Round by Round: A Nanobody Against a START Domain-Containing Protein

The target was a START domain-containing protein from Algoriphagus, and the binder was a nanobody.

Target sequence: MTFFSWILVTQQKDCELRKSADGIEVYTCKMEDSKINSIQSTFTVSSSFTTLSEALFDLNNFHKWQYKIIKTEMLKRISKDEFIYRAELETPWPVSNRDLILHVKMSQTATPQEYHFSAIGKPDFIPPREGFVRVPVSEAHWYIKVLDKNNIHIRHSILIDPGGSIPSWLMNLSLAEGPYETFKNLRNYLGSER
Starting nanobody sequence: QVQLVQSGGGLVQAGGSLRLSCAASVRISSLVIIGWYRQAPGKQRELVADIEKFFPPEYADSGKGRFTISRDNAKNTVYLQMNRLKPEDTAVYYCHAFLVGDRTVNAWGQGTQVTVSS

In silico complex, binder last:
């Protein structure tokens, strides 16, 4: 009985493959209890866990790899593995720029060498900011499996309601291209040694 | 706090079936990971099946094709259907939940014995 690696990915009945390039796969999936599709991605990076973890908490450098992030602001540091921050996302005129308030946390799961990194929206943590549409719903999960000292397998999911009115062309561009570009840039960022 | 109460299990002949149940004290839809582990005498606890939030179920090779994890949100319960059981499946089975909030929680059920006779 042969295990078919494509069967699990291609047999997700409510998911549509949006991008498959450079070992990065991005799907959009219908959610039964939500009118918002989730975006699911899988990829591998050449990195130690320590280096990956440092990149995920290096707030001031998120603009170097996260698609359309232009500015970040620490709001509350809870511990070395947990903080709340604000991020500004650039959108093409005339669509108003967005801001996100995210509570992030790294945790070890019940399985050795497996970690979970969450980014959960806290839209009411601070008042609205002039010039921005506050993202009302954002929930992202990183399922991180350390394969060996230099290789990490990542499964990423995000459910996001960007708020306001978003033209369909921008939504389509962001649904697959955003995650793909982010993870491609992350891989390059980790490989550039800082 | 997350509490997990297991039921099911017992003795079954090889080739038989069992259904394990795990009732959660929080909504199943809020869990980041919900799954089943097992531990045979003298062995390490190993993953059997789990569901990561927003992803389809995944199965360890030992039970792939024979075991099915499912959930019933209305009953706040997770199930493991085990078919075509083998003596090698004999172990204590544990329900596991992983939740991230103000505190990270790894919660375990009390365990249930599954014994598969030849």

Every structure and every binding effect described here was computed from predicted structures; none was measured.

1. The first round carried two mutations, Phe55Asn in CDR2 and His96Ser in CDR3. For this variant, predicted affinity for the target stayed about level with the starting design, so neither was carried forward. The binder's Phe55 had lain across the target's Gln40, Tyr143, Arg155, His156 and Ser157; Asn55 only grazed four of these and missed His156. His96 had rested on Ala110, and Ser96 held nothing steadily. Lys53 gained a backbone hydrogen bond to the target's Ser157, which perhaps offset the lost surface.

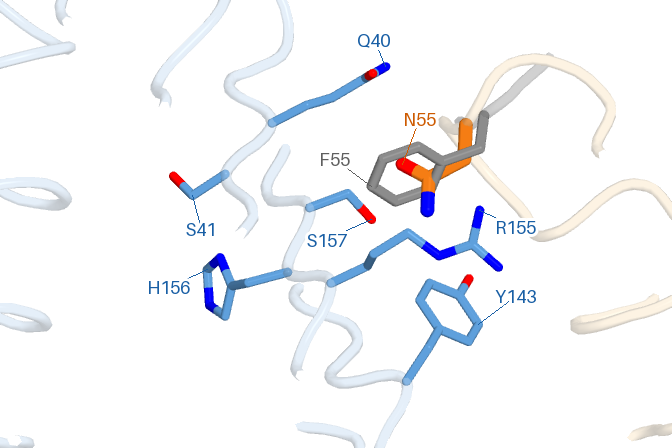
Close-up of Phe55Asn, with the old side chain in gray, the new one in orange and the target's Gln40, Tyr143, Arg155, His156 and Ser157 among the residues in blue. These views use one predicted model apiece and draw its polar contacts as dashes; the discussion ignores those that don't recur across predictions.

2. Next came Glu52Trp and Lys53Thr, neighbors in CDR2. The model expected binding to fall, and by a large margin, so both were dropped. Glu52 had sat against the target's Tyr143 and formed a salt bridge with Arg155. Lys53 had paired its charge with Glu139, and its backbone had bonded to Tyr143. The mutant complex could not be placed reliably, so there were no new contacts to read. Threonine has no charge to offer Glu139, which may be part of the cost, though the two mutations were never separated.

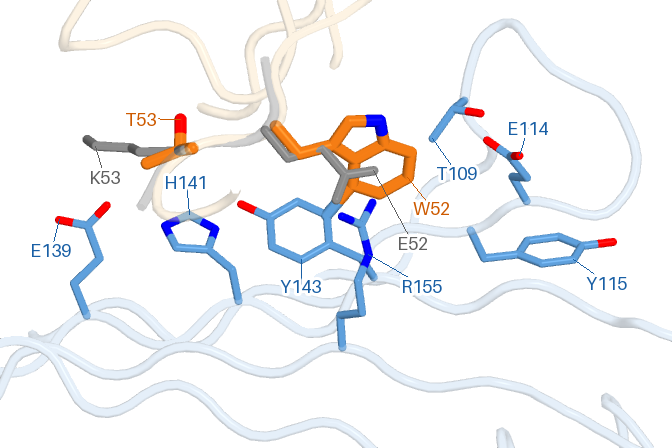
Close-up of Lys53Thr and Glu52Trp, with the target's Glu139, Tyr143 and Arg155 among the residues drawn.

3. This round tried Glu52Gln in CDR2 and Phe98Leu in CDR3. Binder against target, the prediction was an improvement on the best design so far, and both mutations were kept. Gln52 stayed against Tyr143 and exchanged the salt bridge with Arg155 for a hydrogen bond. Phe98 had packed on the target's Ser107, Thr109 and His116, while Leu98 made only light contact with Gln108, Thr109 and His116. Elsewhere in CDR3, Val100 settled on Lys105, the backbone of Asp102 bonded to Lys105, and the Asn106 side chain bonded to the backbone of Gln108. Those additions may explain the gain, but the credit can't be split between the two mutations.

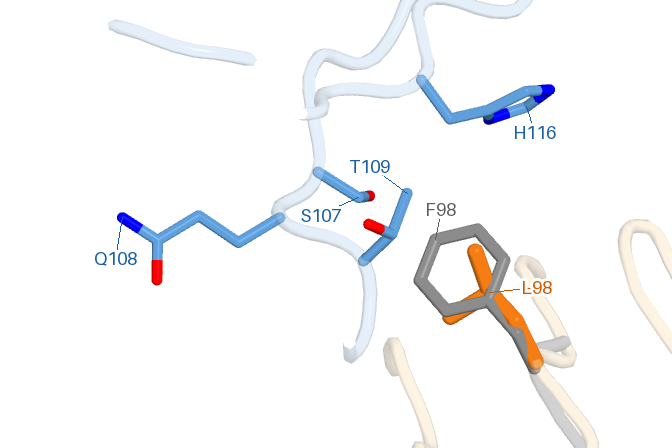
Close-up of Phe98Leu, with the target's Ser107, Gln108, Thr109 and His116.

4. Three changes were made to the binder: Phe54Ile and Glu58Pro in CDR2, and Asn106Asp in CDR3. The predicted outcome for binding was a steep decline, and none was kept. Phe54 had covered the target's Met31, Glu139, His141, Ser157 and Leu159, with backbone hydrogen bonds to Lys13 and Gln40. Glu58 had held Arg155 through a salt bridge, and the Asn106 side chain had bonded to the backbone of Gln108. The model could not settle on a trustworthy arrangement for the mutant. Proline cannot pair with Arg155's charge, a plausible contributor among three.

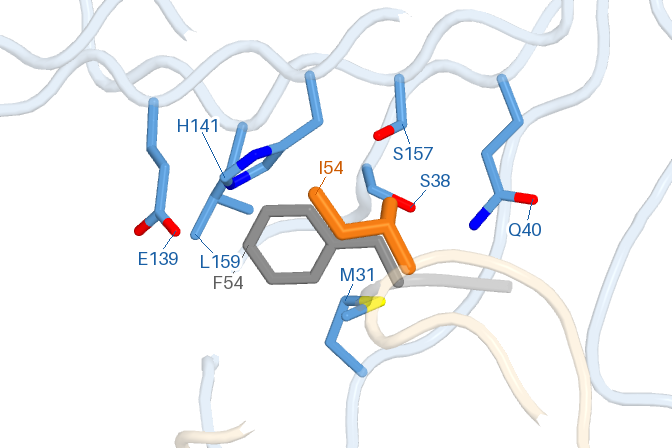
Close-up of Phe54Ile, with the target's Met31, Gln40, Glu139, His141, Ser157 and Leu159 among the residues drawn.

5. Here the mutations were Val32Asn in CDR1, Gln52Met in CDR2 and Asn106Glu in CDR3. For this variant, predicted affinity fell far below that of the best design so far, which stood unchanged. Val32 had packed on the target's His116 and Tyr143 and bonded to Tyr143 through its backbone. Gln52 had touched Tyr143 and hydrogen-bonded to Arg155; Asn106 had held the backbone of Gln108. Again the predicted complex was too uncertain to show what replaced them. Methionine lacks glutamine's amide, so a weakened hold on Arg155 is one possible reason.

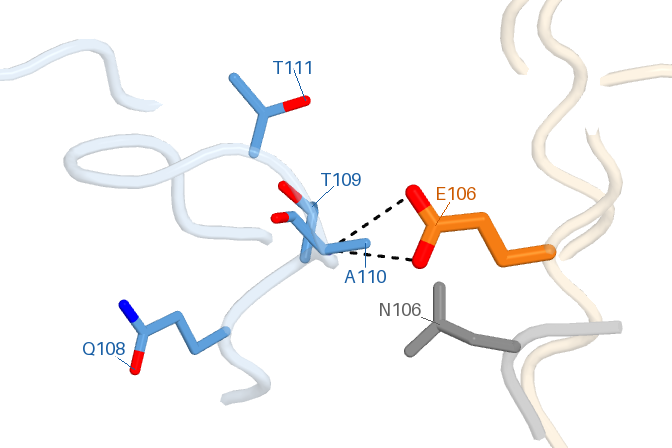
Close-up of Asn106Glu, with the target's Gln108, Thr109, Ala110 and Thr111.

6. The sixth round combined Ser29Trp in CDR1, Phe55Asn in CDR2 and Leu98Gln in CDR3. The model expected binding to fall, plainly though not drastically, and all three were set aside. Ser29 had no steady partner, and Trp29 merely brushed the target's Asp33. Asn55 kept only Arg155 out of Phe55's five contacts. Gln98 skimmed Ser107 through Ala110 and His116, much as lightly as Leu98 had touched its neighbors. Lys53 gained a backbone bond to Ser157, but Asn106 lost its bond to Gln108. The surface given up at 55 may have hurt, although the same mutation came out level in round one, in different company.

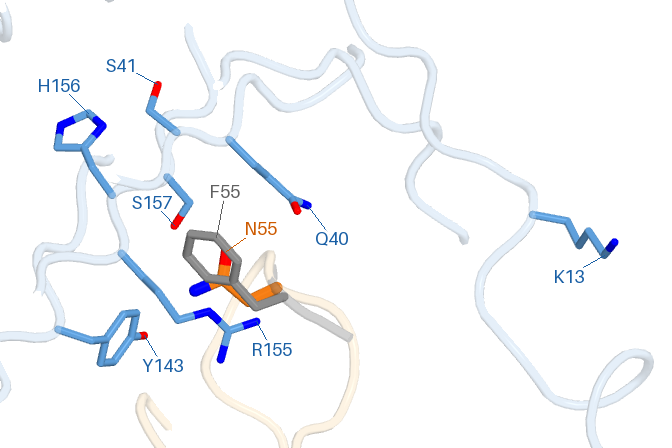
Close-up of Phe55Asn, with the target's Gln40, Tyr143, Arg155, His156 and Ser157 among the residues drawn.

7. Then came Ile33Asn in CDR1 with Phe54Ile in CDR2. Binder against target, the prediction was a large regression from the best design so far, and neither went forward. Ile33 had nestled against the target's Thr109 and Tyr143, while Phe54 had covered the patch from Met31 to Leu159 described earlier. No dependable model of the mutant complex emerged. Asparagine is polar where isoleucine is greasy, so it probably suited Tyr143's ring less well, but Phe54Ile was present too.

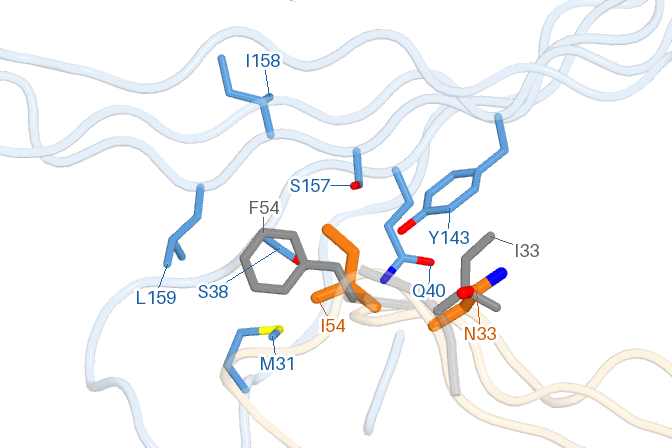
Close-up of Phe54Ile and Ile33Asn, with the target's Met31, Gln40, Tyr143, Ser157 and Leu159 among the residues drawn.

8. Two CDR2 changes were made to the binder, Gln52Met and Phe55Val. The expected outcome for binding was a severe decline, so the best design so far stayed put. Met52 remained on the target's Tyr143 but lost the hydrogen bond to Arg155. Val55 kept Tyr143 and Arg155 and let go of Gln40, His156 and Ser157. Val32's backbone bond to Tyr143 disappeared, as did Glu58's packing on Arg155. Valine is much smaller than phenylalanine, which likely accounts for the reduced coverage at 55.

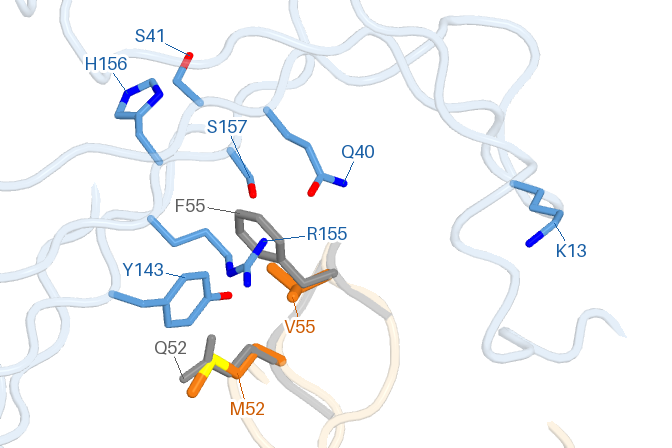
Close-up of Phe55Val and Gln52Met, with the target's Gln40, Tyr143, Arg155, His156 and Ser157 among the residues drawn.

9. This round brought Pro56Asn in CDR2 and Asn106His in CDR3. For this variant, predicted affinity rose above that of the best design so far, and both mutations were carried forward. Pro56 had only skimmed the target's Gln40 and Arg155, whereas Asn56 packed on Gln12. His106 kept the side-chain hydrogen bond to the backbone of Gln108 and also lay on Thr109. Val100 reached His116, while Thr104 lost its packing on Ser107. Histidine's larger ring may have let position 106 do two jobs, though Asn56 could have helped as well.

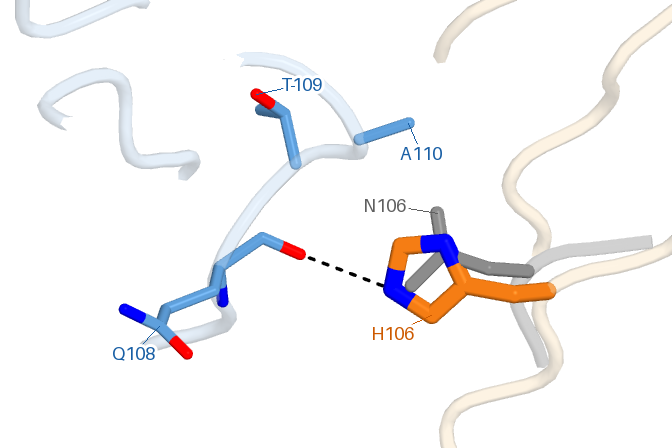
Close-up of Asn106His, with the target's Gln108, Thr109 and Ala110.

10. Both mutations now fell in CDR3: Leu98Asn and Gly101Tyr. The model expected binding to fall sharply, and neither was retained. Leu98 had packed on the target's Thr109, but Asn98 just grazed Ser107, Gln108 and Thr109. Gly101 had offered a backbone hydrogen bond to Lys105; Tyr101 landed on Ile120 instead. The whole binder shifted, Val32 picked up His141, and Thr104 lost its bond to Ser107. Tyrosine is very bulky for a spot that had held no side chain, which may have forced the shift.

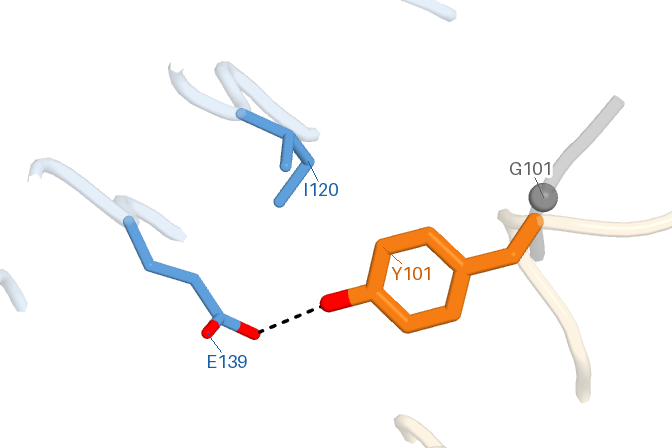
Close-up of Gly101Tyr, with the target's Ile120 and Glu139.

11. Next were Val32Leu in CDR1 and Phe55Leu in CDR2. Binder against target, the prediction was a large regression from the best design so far, and both were discarded. Leu32 touched the target's His116, His141 and Tyr143 but lost the backbone bond to Tyr143. Leu55 kept everything Phe55 had except His156. In CDR3, Val100 came off His116, and the backbones of Gly101 and Asp102 lost their bonds to Lys105. Leucine is larger than valine, so crowding at 32 might have disturbed the fit; this pairing alone couldn't prove it.

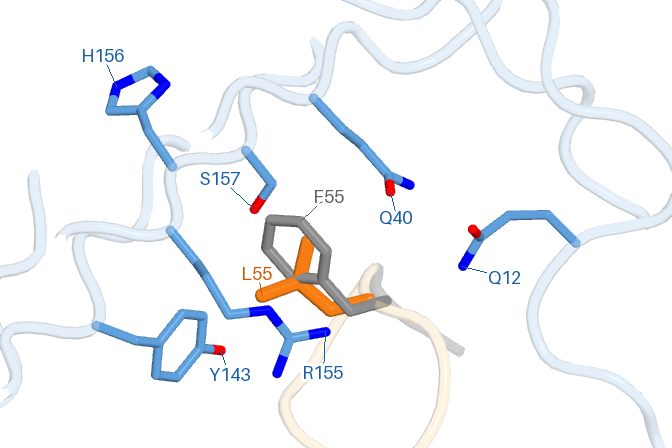
Close-up of Phe55Leu, with the target's Gln40, Tyr143, Arg155, His156 and Ser157 among the residues drawn.

12. Three changes were made to the binder: Ile33Val in CDR1, and Phe54Tyr and Pro57Arg in CDR2. The predicted outcome for binding was a steep decline, so none was adopted. Val33 barely reached the target's Tyr143 and lost Thr109. Tyr54 preserved all of Phe54's contacts and even added a hydrogen bond to Glu139. Arg57, replacing a proline without steady contacts, brushed Arg155, and Glu58 lost its packing there. Two positive charges brought close together tend to repel, a reasonable suspect here.

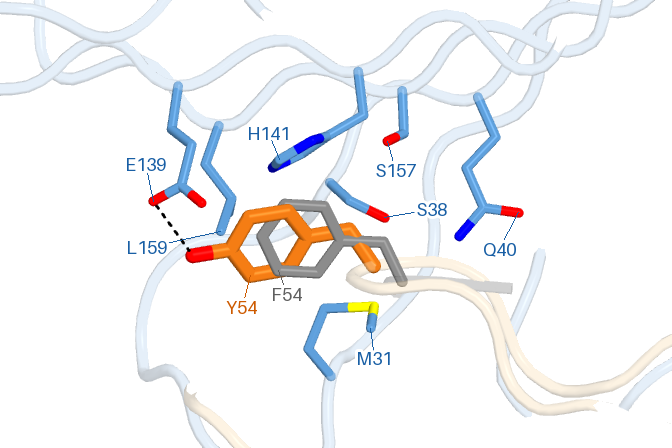
Close-up of Phe54Tyr, with the target's Met31, Gln40, Glu139, His141, Ser157 and Leu159 among the residues drawn.

13. Val32Leu returned, this time with Phe55Ser. For this variant, predicted affinity fell far below that of the best design so far, which remained as it was. Leu32 again gained the target's His141 and lost the backbone bond to Tyr143. Ser55 only skimmed Gln40, Tyr143, Arg155 and Ser157. The binder shifted, Val100 left His116, and Lys53 gained a backbone bond to Ser157. Serine is small and polar, a likely poor stand-in for phenylalanine's broad surface, but the share owed to Leu32 remained unknown.

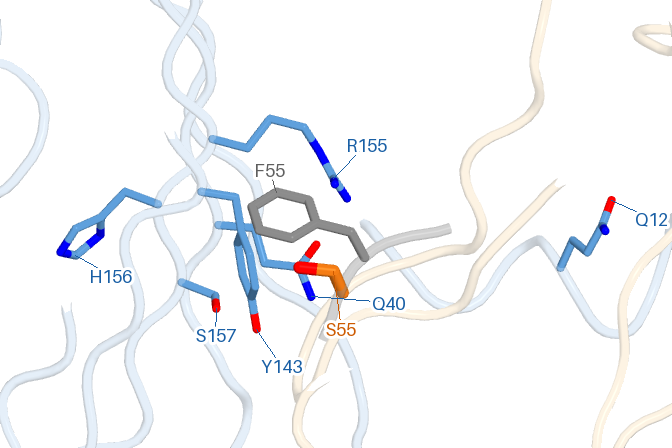
Close-up of Phe55Ser, with the target's Gln40, Tyr143, Arg155, His156 and Ser157 among the residues drawn.

14. This round joined Phe54Leu and Phe55Leu in CDR2 with Gly101Ala in CDR3. The model expected binding to rise, and all three mutations were carried forward. Leu54 kept its backbone bond to the target's Gln40 and its packing on Glu139, His141 and Leu159, giving up Met31 and Ser157. Leu55 lost only His156. Ala101 preserved the backbone bond to Lys105. Lys53 gained a backbone bond to Ser157, while Val100 left His116. The contacts don't clearly explain the gain, since that Lys53 bond had also appeared in poorer variants.

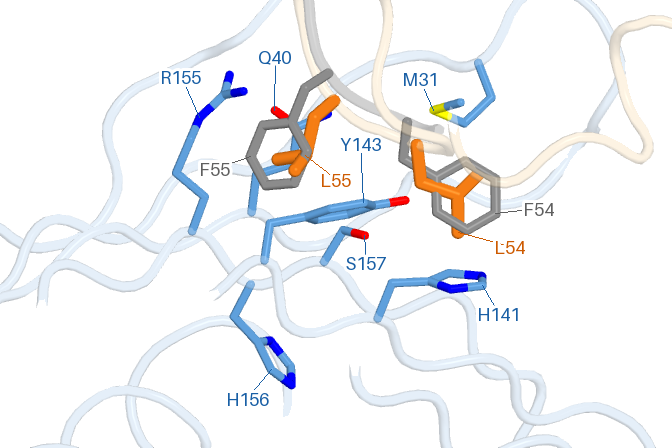
Close-up of Phe54Leu and Phe55Leu, with the target's Met31, Gln40, His141, Tyr143, Arg155, His156 and Ser157.

15. The mutations here were Ile33Phe in CDR1 and Gln52Leu in CDR2. Binder against target, the prediction was a large regression from the best design so far, and neither was kept. Phe33 lost its steady hold on the target's Thr109 and Tyr143. Leu52 stayed on Tyr143 but lost the hydrogen bond to Arg155. Val100 regained His116 and Thr104 bonded to Lys105, while Asp102's backbone bond to Lys105 vanished. Leucine cannot hydrogen-bond through its side chain, which probably mattered at 52, alongside whatever Phe33 cost.

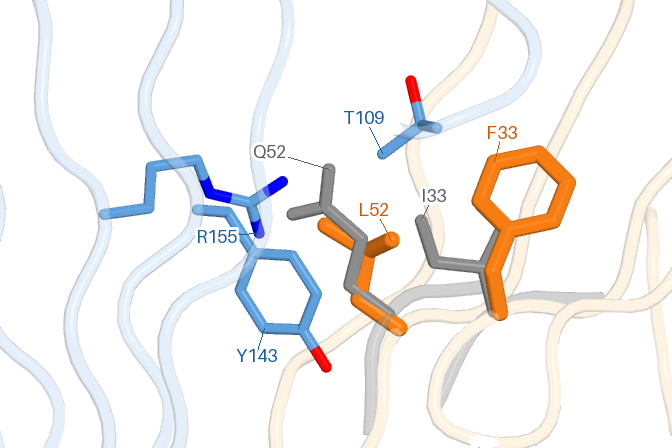
Close-up of Gln52Leu and Ile33Phe, with the target's Thr109, Tyr143 and Arg155.

The best design overall came from round fourteen. It was predicted to bind far better than the start, and it carried Glu52Gln, Phe54Leu, Phe55Leu, Pro56Asn, Phe98Leu, Gly101Ala and Asn106His.

Final nanobody sequence: QVQLVQSGGGLVQAGGSLRLSCAASVRISSLVIIGWYRQAPGKQRELVADIQKLLNPEYADSGKGRFTISRDNAKNTVYLQMNRLKPEDTAVYYCHALLVADRTVHAWGQGTQVTVSS

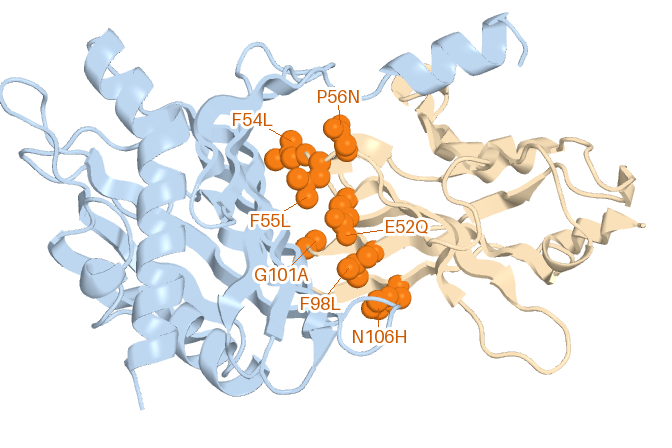
The whole final complex, target in pale blue and binder in pale orange, with the side chains that differ from the start shown as orange spheres.

So what did this target want from a binder? The predictions favored a CDR2 that combined greasy surface with well-placed polar groups. At 52, glutamine suited Tyr143 and Arg155; tryptophan, methionine and leucine all appeared in much weaker variants. Lys53 faced Glu139 and Glu58 faced Arg155, so keeping both charges looked sensible, though each was replaced only once, in company. Adding positive charge near Arg155 looked risky.

Positions 54 and 55 carried broad contact, and leucine at both worked in the best design. Isoleucine or tyrosine at 54, and valine or serine at 55, appeared only in poor combinations. Asparagine at 55 gave mixed results.

In CDR1, Val32 and Ile33 were best left alone: every variant that changed either fared far worse, always with other mutations present. In CDR3, leucine at 98 served better than the polar replacements, and a small residue at 101 kept the backbone bond to Lys105. Position 106 favored a neutral side chain able to bond to Gln108's backbone, with histidine in the best design; acidic replacements appeared only in failing combinations. Since nearly all of this came from mutations made together, these remain leanings of the model, to be tested one at a time.